The target is a periplasmic heavy metal sensor from Bacteroidia.

Target sequence: MKKILVFVLVTVLAMGSGSAQQRDPGIRLRAEIEGLTNALNLSQEDVAKITPIVTEAQTKQIEAFSKMREEGKLDRFQMHDEITKMRAETDKKLKEVLTPEQGAKLDAHRKKQAQDKAKKMQGQ

Starting nanobody: QVQLVESGGGLVQAGGTLKLSCAASGSTSGIFFMAWYRQAPGKQRELVASIINGIFTFYADSVKGRFTISKDNAENTLYLRMNSLKPEDTAVYYCKALQGEDGKIYDYWGQGTQVTVSS

Predicted complex (target, then binder):
Amino acid sequence: MKKILVFVLVTVLAMGSGSAQQRDPGIRLRAEIEGLTNALNLSQEDVAKITPIVTEAQTKQIEAFSKMREEGKLDRFQMHDEITKMRAETDKKLKEVLTPEQGAKLDAHRKKQAQDKAKKMQGQ
Amino acid sequence: QVQLVESGGGLVQAGGTLKLSCAASGSTSGIFFMAWYRQAPGKQRELVASIINGIFTFYADSVKGRFTISKDNAENTLYLRMNSLKPEDTAVYYCKALQGEDGKIYDYWGQGTQVTVSS
């Protein structure tokens, strides 16, 4: 009966604004690793191999955006260009530990992510 | 498999300092993310600070410059040093960890420690 309170607390935390959730590194790491696992049908061993790569990529992203924010360079073009460069570097590292088939699925997954992001920015 | 126990909370006057601890025990290998969250009465739980791989830190804007997160890897203990405390910092503070194990990601939460800042 009192287990409903625990559910409500978890739901309330998850209701943080989209910007607040996007700034939570733990939520972002979990989402990225799970998203790759599902999209690429990763094995237990594959997940262990990609986790340090994804983790490093996110720390570099956070550092780069913090620097751009401090320098007043957070415009849409510069952010897009930097994200694209960092994503390409990360995907190269991922493909070194994935099969060619998984690498092709990674490319498809990245395309879908970019399409979903573009639709969200337009339809908001 | 991982247990998180917070301590160091209490009552402090505004402008004061507290240091929170979160001891991680059990099968702690594979923890790659730890963080402090807080929840004030009637509000949503919010991220305060996080640390990735014991090295890279992130802070909420509301605490940046006042709070410092750190981790002692030898003791598997996460710290939050809170300086220049304000009444708005009054909350229950929770420790969180993410662990990669057996191809899965596990979330662990502590039970929380109360911090009360009086004016």

All structures and binding effects here are predictions and may be mistaken.

What happens when the nanobody takes Phe32 to Gln, Phe33 to Glu and Ile55 to Arg? In its CDR1 loop, Phe32 touches target Leu29, Ile33 and Thr51, and Phe33 touches target Pro25 and Gly26. Ile55, in CDR2, has no steady partner.

Predicted binding is much weaker, with no reliable placement on the target, so the starting design stays. Trading three hydrophobic side chains for polar or charged ones may remove too much packing without replacing it.

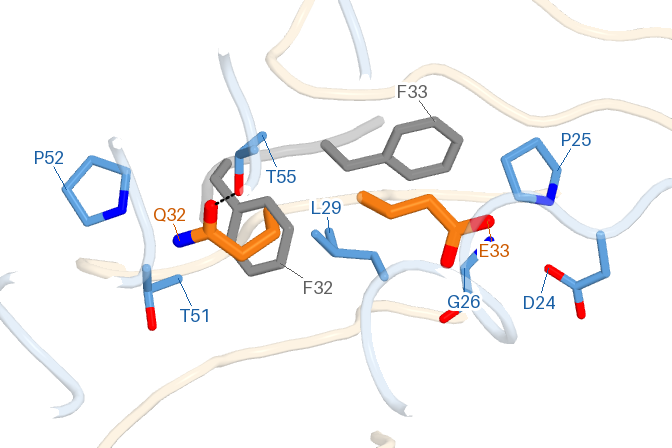
Phe32 to Gln and Phe33 to Glu, with old side chains gray, new ones orange, and target residues including Pro25, Leu29 and Thr51 blue. Throughout, dashed lines are the polar contacts of just the one model drawn; the text follows the consensus of the predictions, so the two can differ.

How does CDR3 respond to Gly100 to Val, Lys104 to Arg and Ile105 to Leu? Only Ile105 has steady contacts, lying against target Arg30 and Ile33 with a backbone hydrogen bond to that arginine.

The modelled interface improves, and all three edits carry forward. Val100 meets target Thr51, Arg104 grazes target Gln44, and Leu105 spans target Arg30, Ile33 and Glu34, here without the hydrogen bond. The added packing probably helps.

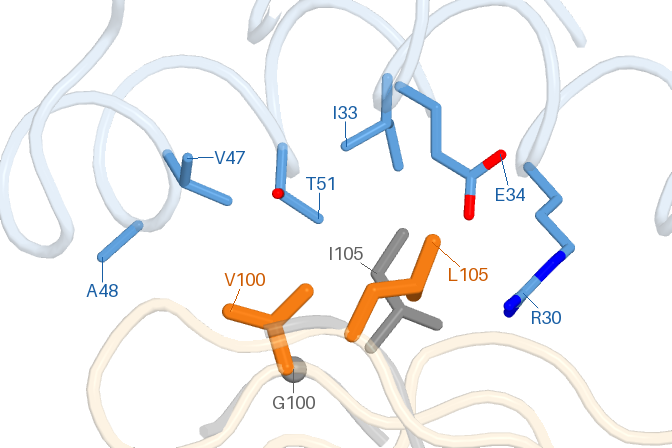
Ile105 to Leu and Gly100 to Val, with target Arg30, Ile33, Glu34 and Thr51.

What about Phe33 to Leu, Phe56 to Gly, Leu98 to Phe and Leu105 to Pro? Phe33 and Leu98 share target Gly26, Phe56 in CDR2 rests on target Thr59, and Leu105 covers the patch around target Arg30.

This candidate scores below the best design so far. Leu33 keeps the old contacts and Phe98 reaches target Leu29, Arg30 and Ile33, but Gly56 hardly meets the surface and Pro105 retains only target Arg30. Those losses may outweigh the gains.

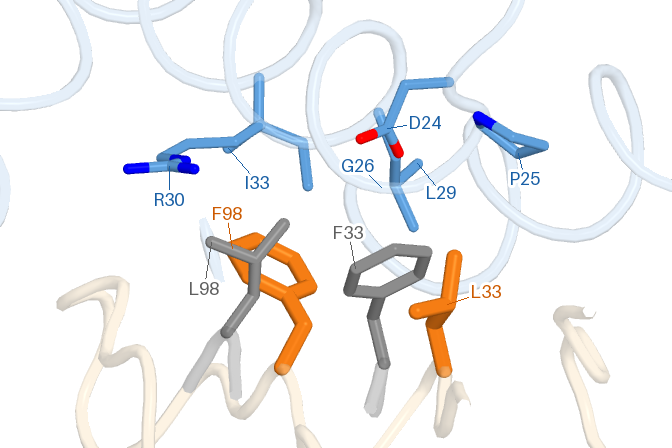
Phe33 to Leu and Leu98 to Phe, with target Pro25, Gly26, Leu29 and Arg30.

How do Phe32 to Tyr, Phe33 to Trp, Leu98 to His and Asp107 to Leu fare? The first three line the target helix from Pro25 to Ile33, while Asp107 in CDR3 forms a salt bridge with target Arg30.

They underperform badly in silico, leaving no dependable pose. Larger rings may crowd the helix, and leucine cannot pair with arginine's charge.

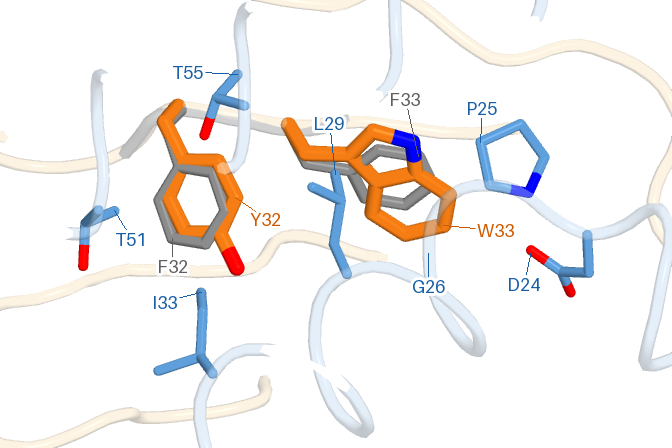
Phe32 to Tyr and Phe33 to Trp, overlaid on the earlier pose beside target Gly26, Leu29 and Thr51.

What comes of Phe33 to Arg, Phe58 to Thr, Lys96 to Tyr and Leu98 to Pro? Phe33 and Leu98 flank target Gly26, Phe58 in CDR2 touches target Pro25 and Ile62, and Lys96 in CDR3 makes no lasting contact.

The modelled interface deteriorates sharply, and the nanobody's position becomes uncertain. Two contacting rings disappear, and proline may distort the base of CDR3.

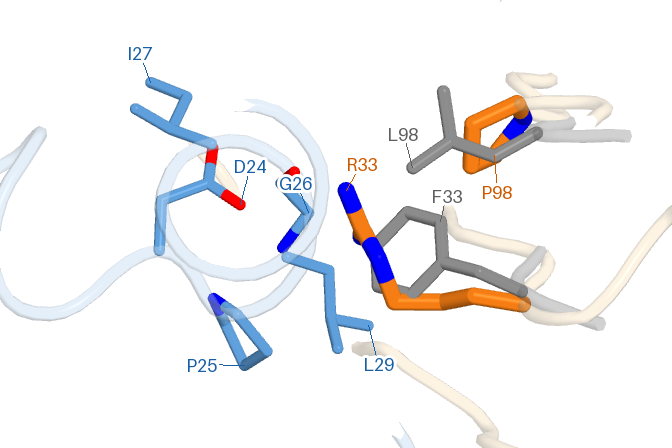
Phe33 to Arg and Leu98 to Pro, overlaid on the earlier pose near target Pro25 and Gly26.

What is the effect of Phe58 to Trp, Leu98 to Gly, Asp102 to Asn and Asp107 to Trp? Phe58 lies against target Pro25 and Ile62, and Leu98 against target Gly26. Asp102 brushes target Gln44, and Asp107 pairs with target Arg30.

The set is predicted to be very harmful. No trustworthy pose emerges, but losing the leucine side chain and the salt bridge are plausible causes.

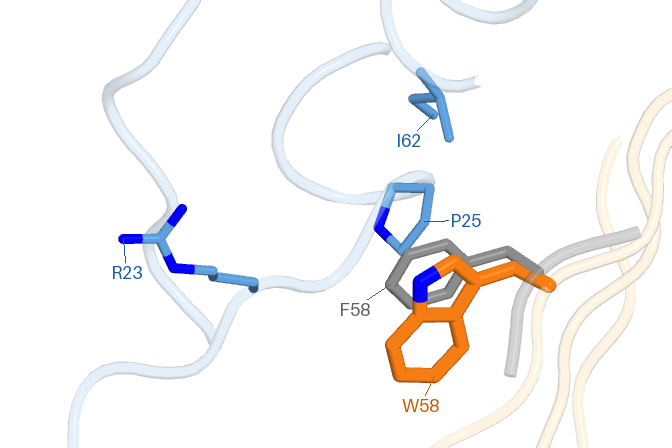
Phe58 to Trp, with target Arg23, Pro25 and Ile62.

What if CDR3 takes Asp102 to Glu, Gly103 to Ile, Arg104 to Leu and Leu105 to Ile? The first three skim target Gln44, while Leu105 rests on target Arg30, Ile33 and Glu34.

Predicted binding is far weaker, and the contacts cannot be assigned. Ile105 fits in the starting design, so suspicion falls on the others. The loop may need glycine's backbone freedom at 103.

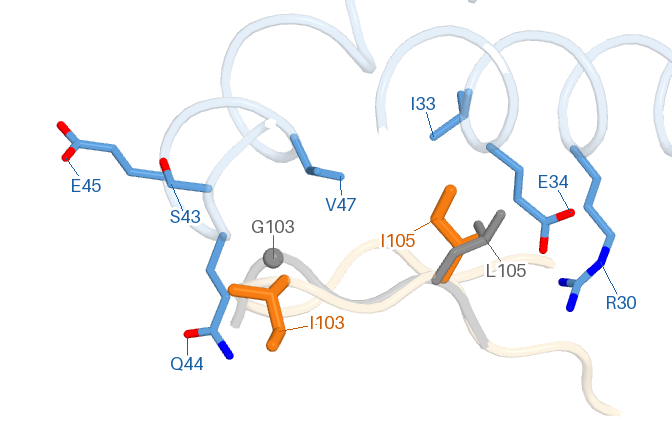
Leu105 to Ile and Gly103 to Ile, overlaid on the earlier pose by target Arg30, Gln44 and Val47.

Where do Phe32 to Met, Phe58 to Arg, Leu98 to Ala and Gly103 to Phe lead? Their target neighbours include Leu29, Ile62, Gly26 and, faintly, Val47, respectively.

The candidate scores far below the best design so far and has no convincing pose. Arginine may suit the nonpolar patch poorly, and alanine may leave a gap.

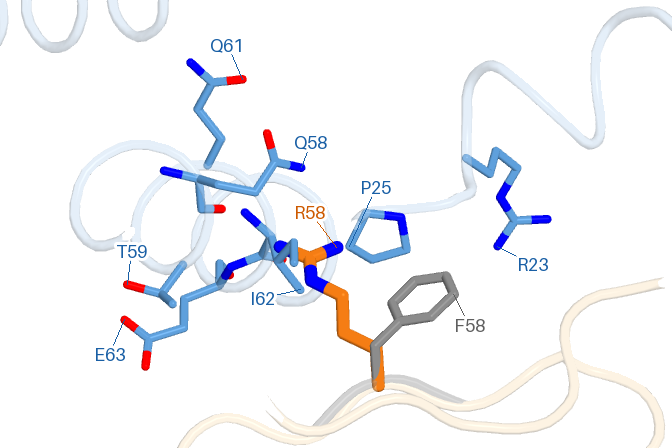
Phe58 to Arg, overlaid on the earlier pose near target Arg23, Pro25 and Ile62.

How about Phe32 to Trp, Asn53 to Leu, Asp102 to Tyr and Gly103 to Ala? Phe32 sits among target Leu29, Ile33, Thr51 and Thr55. Asn53 in CDR2 just reaches target Thr55, and the other two brush target Gln44.

Modelled binding weakens greatly, with no clear placement. Every edit adds bulk, so crowding is one possible reason.

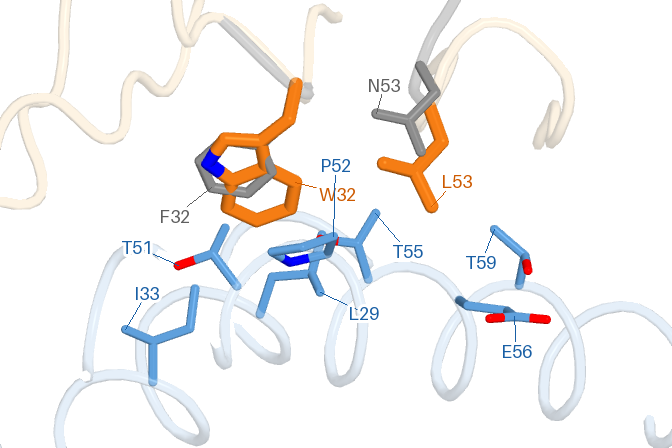
Phe32 to Trp and Asn53 to Leu, overlaid on the earlier pose with target Leu29, Thr51 and Thr55.

What follows from Lys96 to Leu, Asp102 to Tyr, Gly103 to Phe and Asp107 to Ala? Of these CDR3 residues, only Asp107 has a firm partner, target Arg30.

This combination underperforms heavily in silico, and its pose is unresolved. Removing the salt bridge or constraining the loop could be responsible.

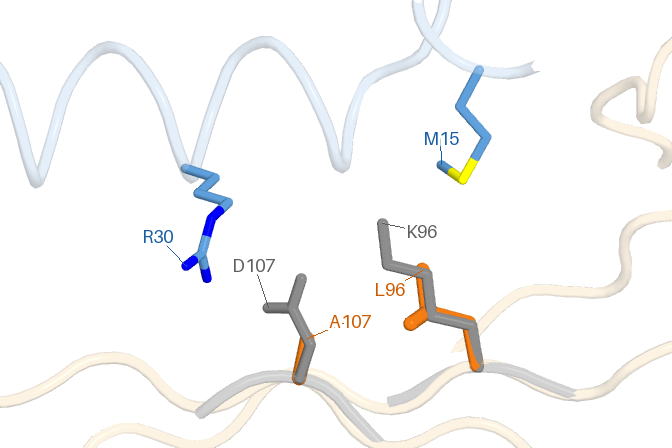
Asp107 to Ala and Lys96 to Leu, overlaid on the earlier pose with target Met15 and Arg30.

What do Phe56 to Val, Asp102 to Gly and Tyr108 to Trp do? Phe56 leans on target Thr59, Asp102 grazes target Gln44, and Tyr108 in CDR3 has no consistent contact.

Predicted binding is stronger, making this the best design so far. Val56 touches target Ile62 as well as Thr59, suggesting that a compact hydrophobic group suits this helix. Gly102 and Trp108 gain no contacts, so any contribution from them is unexplained.

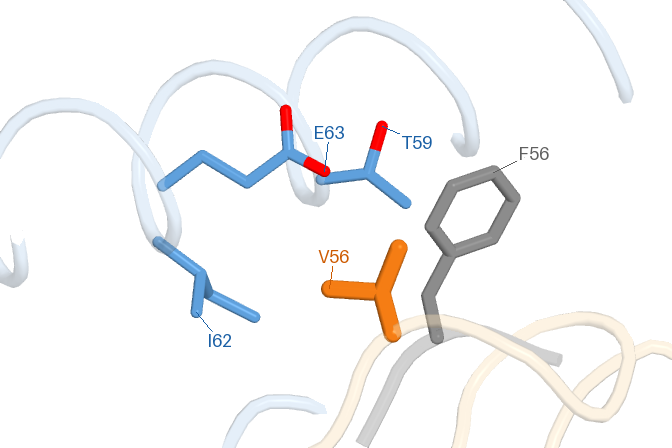
Phe56 to Val, with target Thr59, Ile62 and Glu63.

How does the design take Phe33 to Tyr, Ile52 to Ser and Phe58 to Ile? Phe33 covers target Pro25, Gly26 and Leu29, Ile52 in CDR2 meets target Leu29 and Gln58, and Phe58 now touches target Arg23 and Pro25.

The modelled interface deteriorates markedly. The nanobody shifts, Ser52 makes only glancing contact, and framework Asp61 loses its salt bridge to target Arg23 and approaches the like-charged target Glu70. Serine may be too small and polar to anchor CDR2.

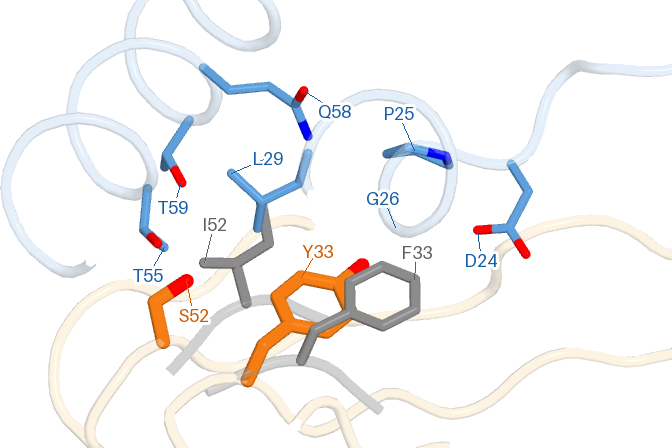
Phe33 to Tyr and Ile52 to Ser, with target Gly26, Leu29, Gln58 and Thr59.

What results from Val56 to Phe, Leu98 to Phe and Leu105 to Ile? Val56 contacts target Thr59 and Ile62, Leu98 target Gly26, and Leu105 target Arg30 and Ile33.

Together they are predicted to be very harmful. In a shifted pose, Phe56 misses target Ile62, Phe98 meets target Gly26 and Arg30, and Ile105 makes a backbone hydrogen bond to that arginine. These modest changes do not explain so large a drop.

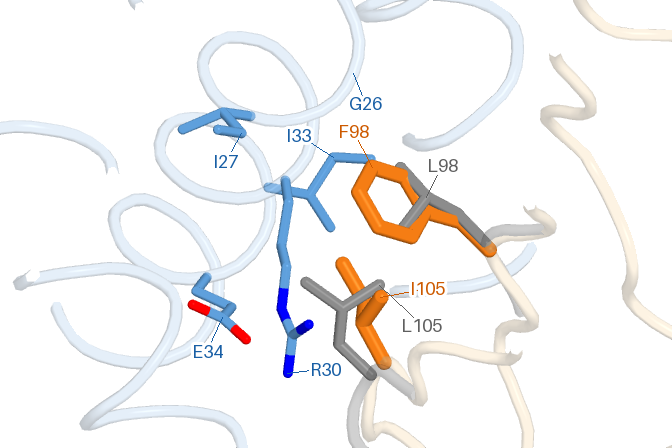
Leu105 to Ile and Leu98 to Phe near target Gly26, Arg30 and Ile33, with the old binder overlaid on the new pose.

What happens with Phe32 to Met, Ile52 to Tyr and Leu98 to Val? Phe32 touches target Leu29, Ile33 and Thr51, Ile52 target Leu29 and Gln58, and Leu98 target Gly26.

The result scores far below the best design so far. Tyr52 hydrogen-bonds to target Thr59 and Val98 keeps the old contact, but the pose moves, Met32 scarcely engages, and Phe33 leaves target Gly26 and Leu29. The larger tyrosine may pry CDR1 away.

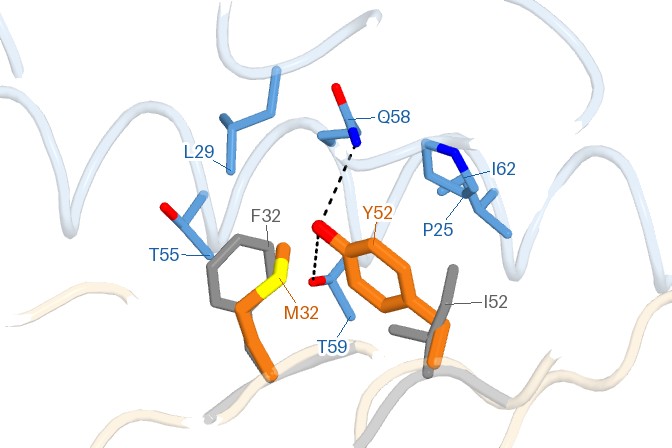
Ile52 to Tyr and Phe32 to Met near target Leu29, Thr55 and Thr59, with the old binder overlaid on the new pose.

How do Ser50 to Gly, Asn53 to Arg, Leu98 to Gly and Leu105 to Arg turn out? The CDR2 pair lightly touch target Pro25 and Thr55, respectively. Leu98 rests on target Gly26, and Leu105 on target Arg30 and Ile33.

Predicted binding is much weaker, without a credible pose. Losing both leucines probably strips packing from CDR3, and Arg105 may repel target Arg30.

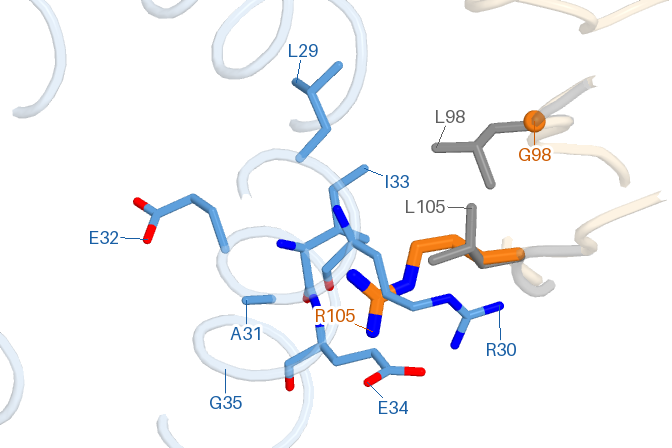
Leu105 to Arg and Leu98 to Gly, overlaid on the earlier pose beside target Leu29, Arg30 and Ile33.

What about Phe32 to Gln, Phe33 to Glu, Phe58 to Val and Leu98 to Phe? Phe32 touches target Leu29, Ile33 and Thr51, Phe33 target Pro25, Gly26 and Leu29, Phe58 target Arg23 and Pro25, and Leu98 target Gly26.

This candidate outperforms the best design so far in silico and is kept. Gln32 hydrogen-bonds to target Thr55, Val58 meets target Ile62, and Phe98 covers target Leu29, Arg30 and Ile33. Glu33 sits near the like charge of target Asp24, which also gains a salt bridge from nanobody Lys96. The same CDR1 edits fare poorly alongside Arg55 in the first candidate. Here Phe98 plausibly takes over the hydrophobic patch that Phe32 vacates, though no candidate isolates this.

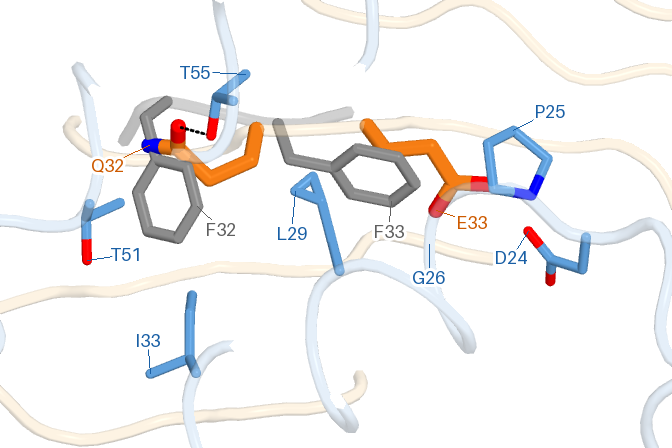
Phe33 to Glu and Phe32 to Gln, with target Asp24, Gly26, Thr51 and Thr55.

That candidate is the best overall, with far stronger predicted binding than the start. It carries the new residues Gln32, Glu33, Val56, Val58, Phe98, Val100, Gly102, Arg104, Leu105 and Trp108.

Final nanobody: QVQLVESGGGLVQAGGTLKLSCAASGSTSGIQEMAWYRQAPGKQRELVASIINGIVTVYADSVKGRFTISKDNAENTLYLRMNSLKPEDTAVYYCKAFQVEGGRLYDWWGQGTQVTVSS

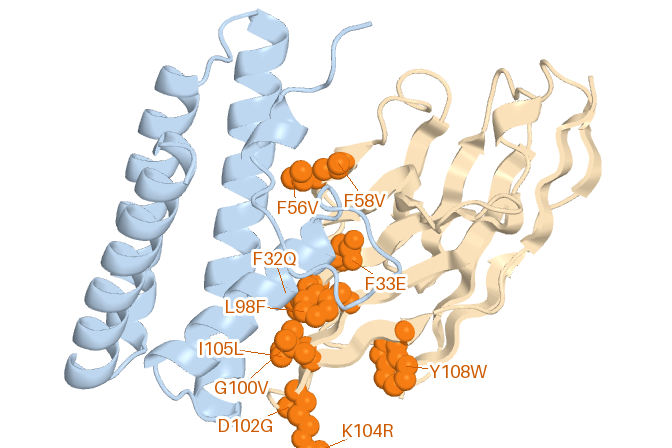
The whole final complex, with the target pale blue, the nanobody pale orange, and side chains that differ from the start as orange spheres.

What does this target want from a binder?

The predictions favor hydrophobic cover on its helices. Nanobody Phe98 and Leu105 cover the patch around target Leu29, Arg30 and Ile33, and Val100 meets target Thr51. Branched Ile52, Val56 and Val58 serve the surface formed by target Pro25, Thr59 and Ile62. Polar partners complete the modelled interface: acidic Asp107 for target Arg30, basic Lys96 and framework Tyr37 for target Asp24, and hydrogen-bonding Gln32 for target Thr55.

The predictions disfavor candidates that remove nanobody Asp107, enlarge Gly103, shrink residue 98, put serine or tyrosine at 52, or put proline or arginine at 105. Because edits always come in groups, each warning is an inference. Context also appears to matter, since polar residues at 32 and 33 and phenylalanine at 98 are favored only in the candidate that combines them with Val58.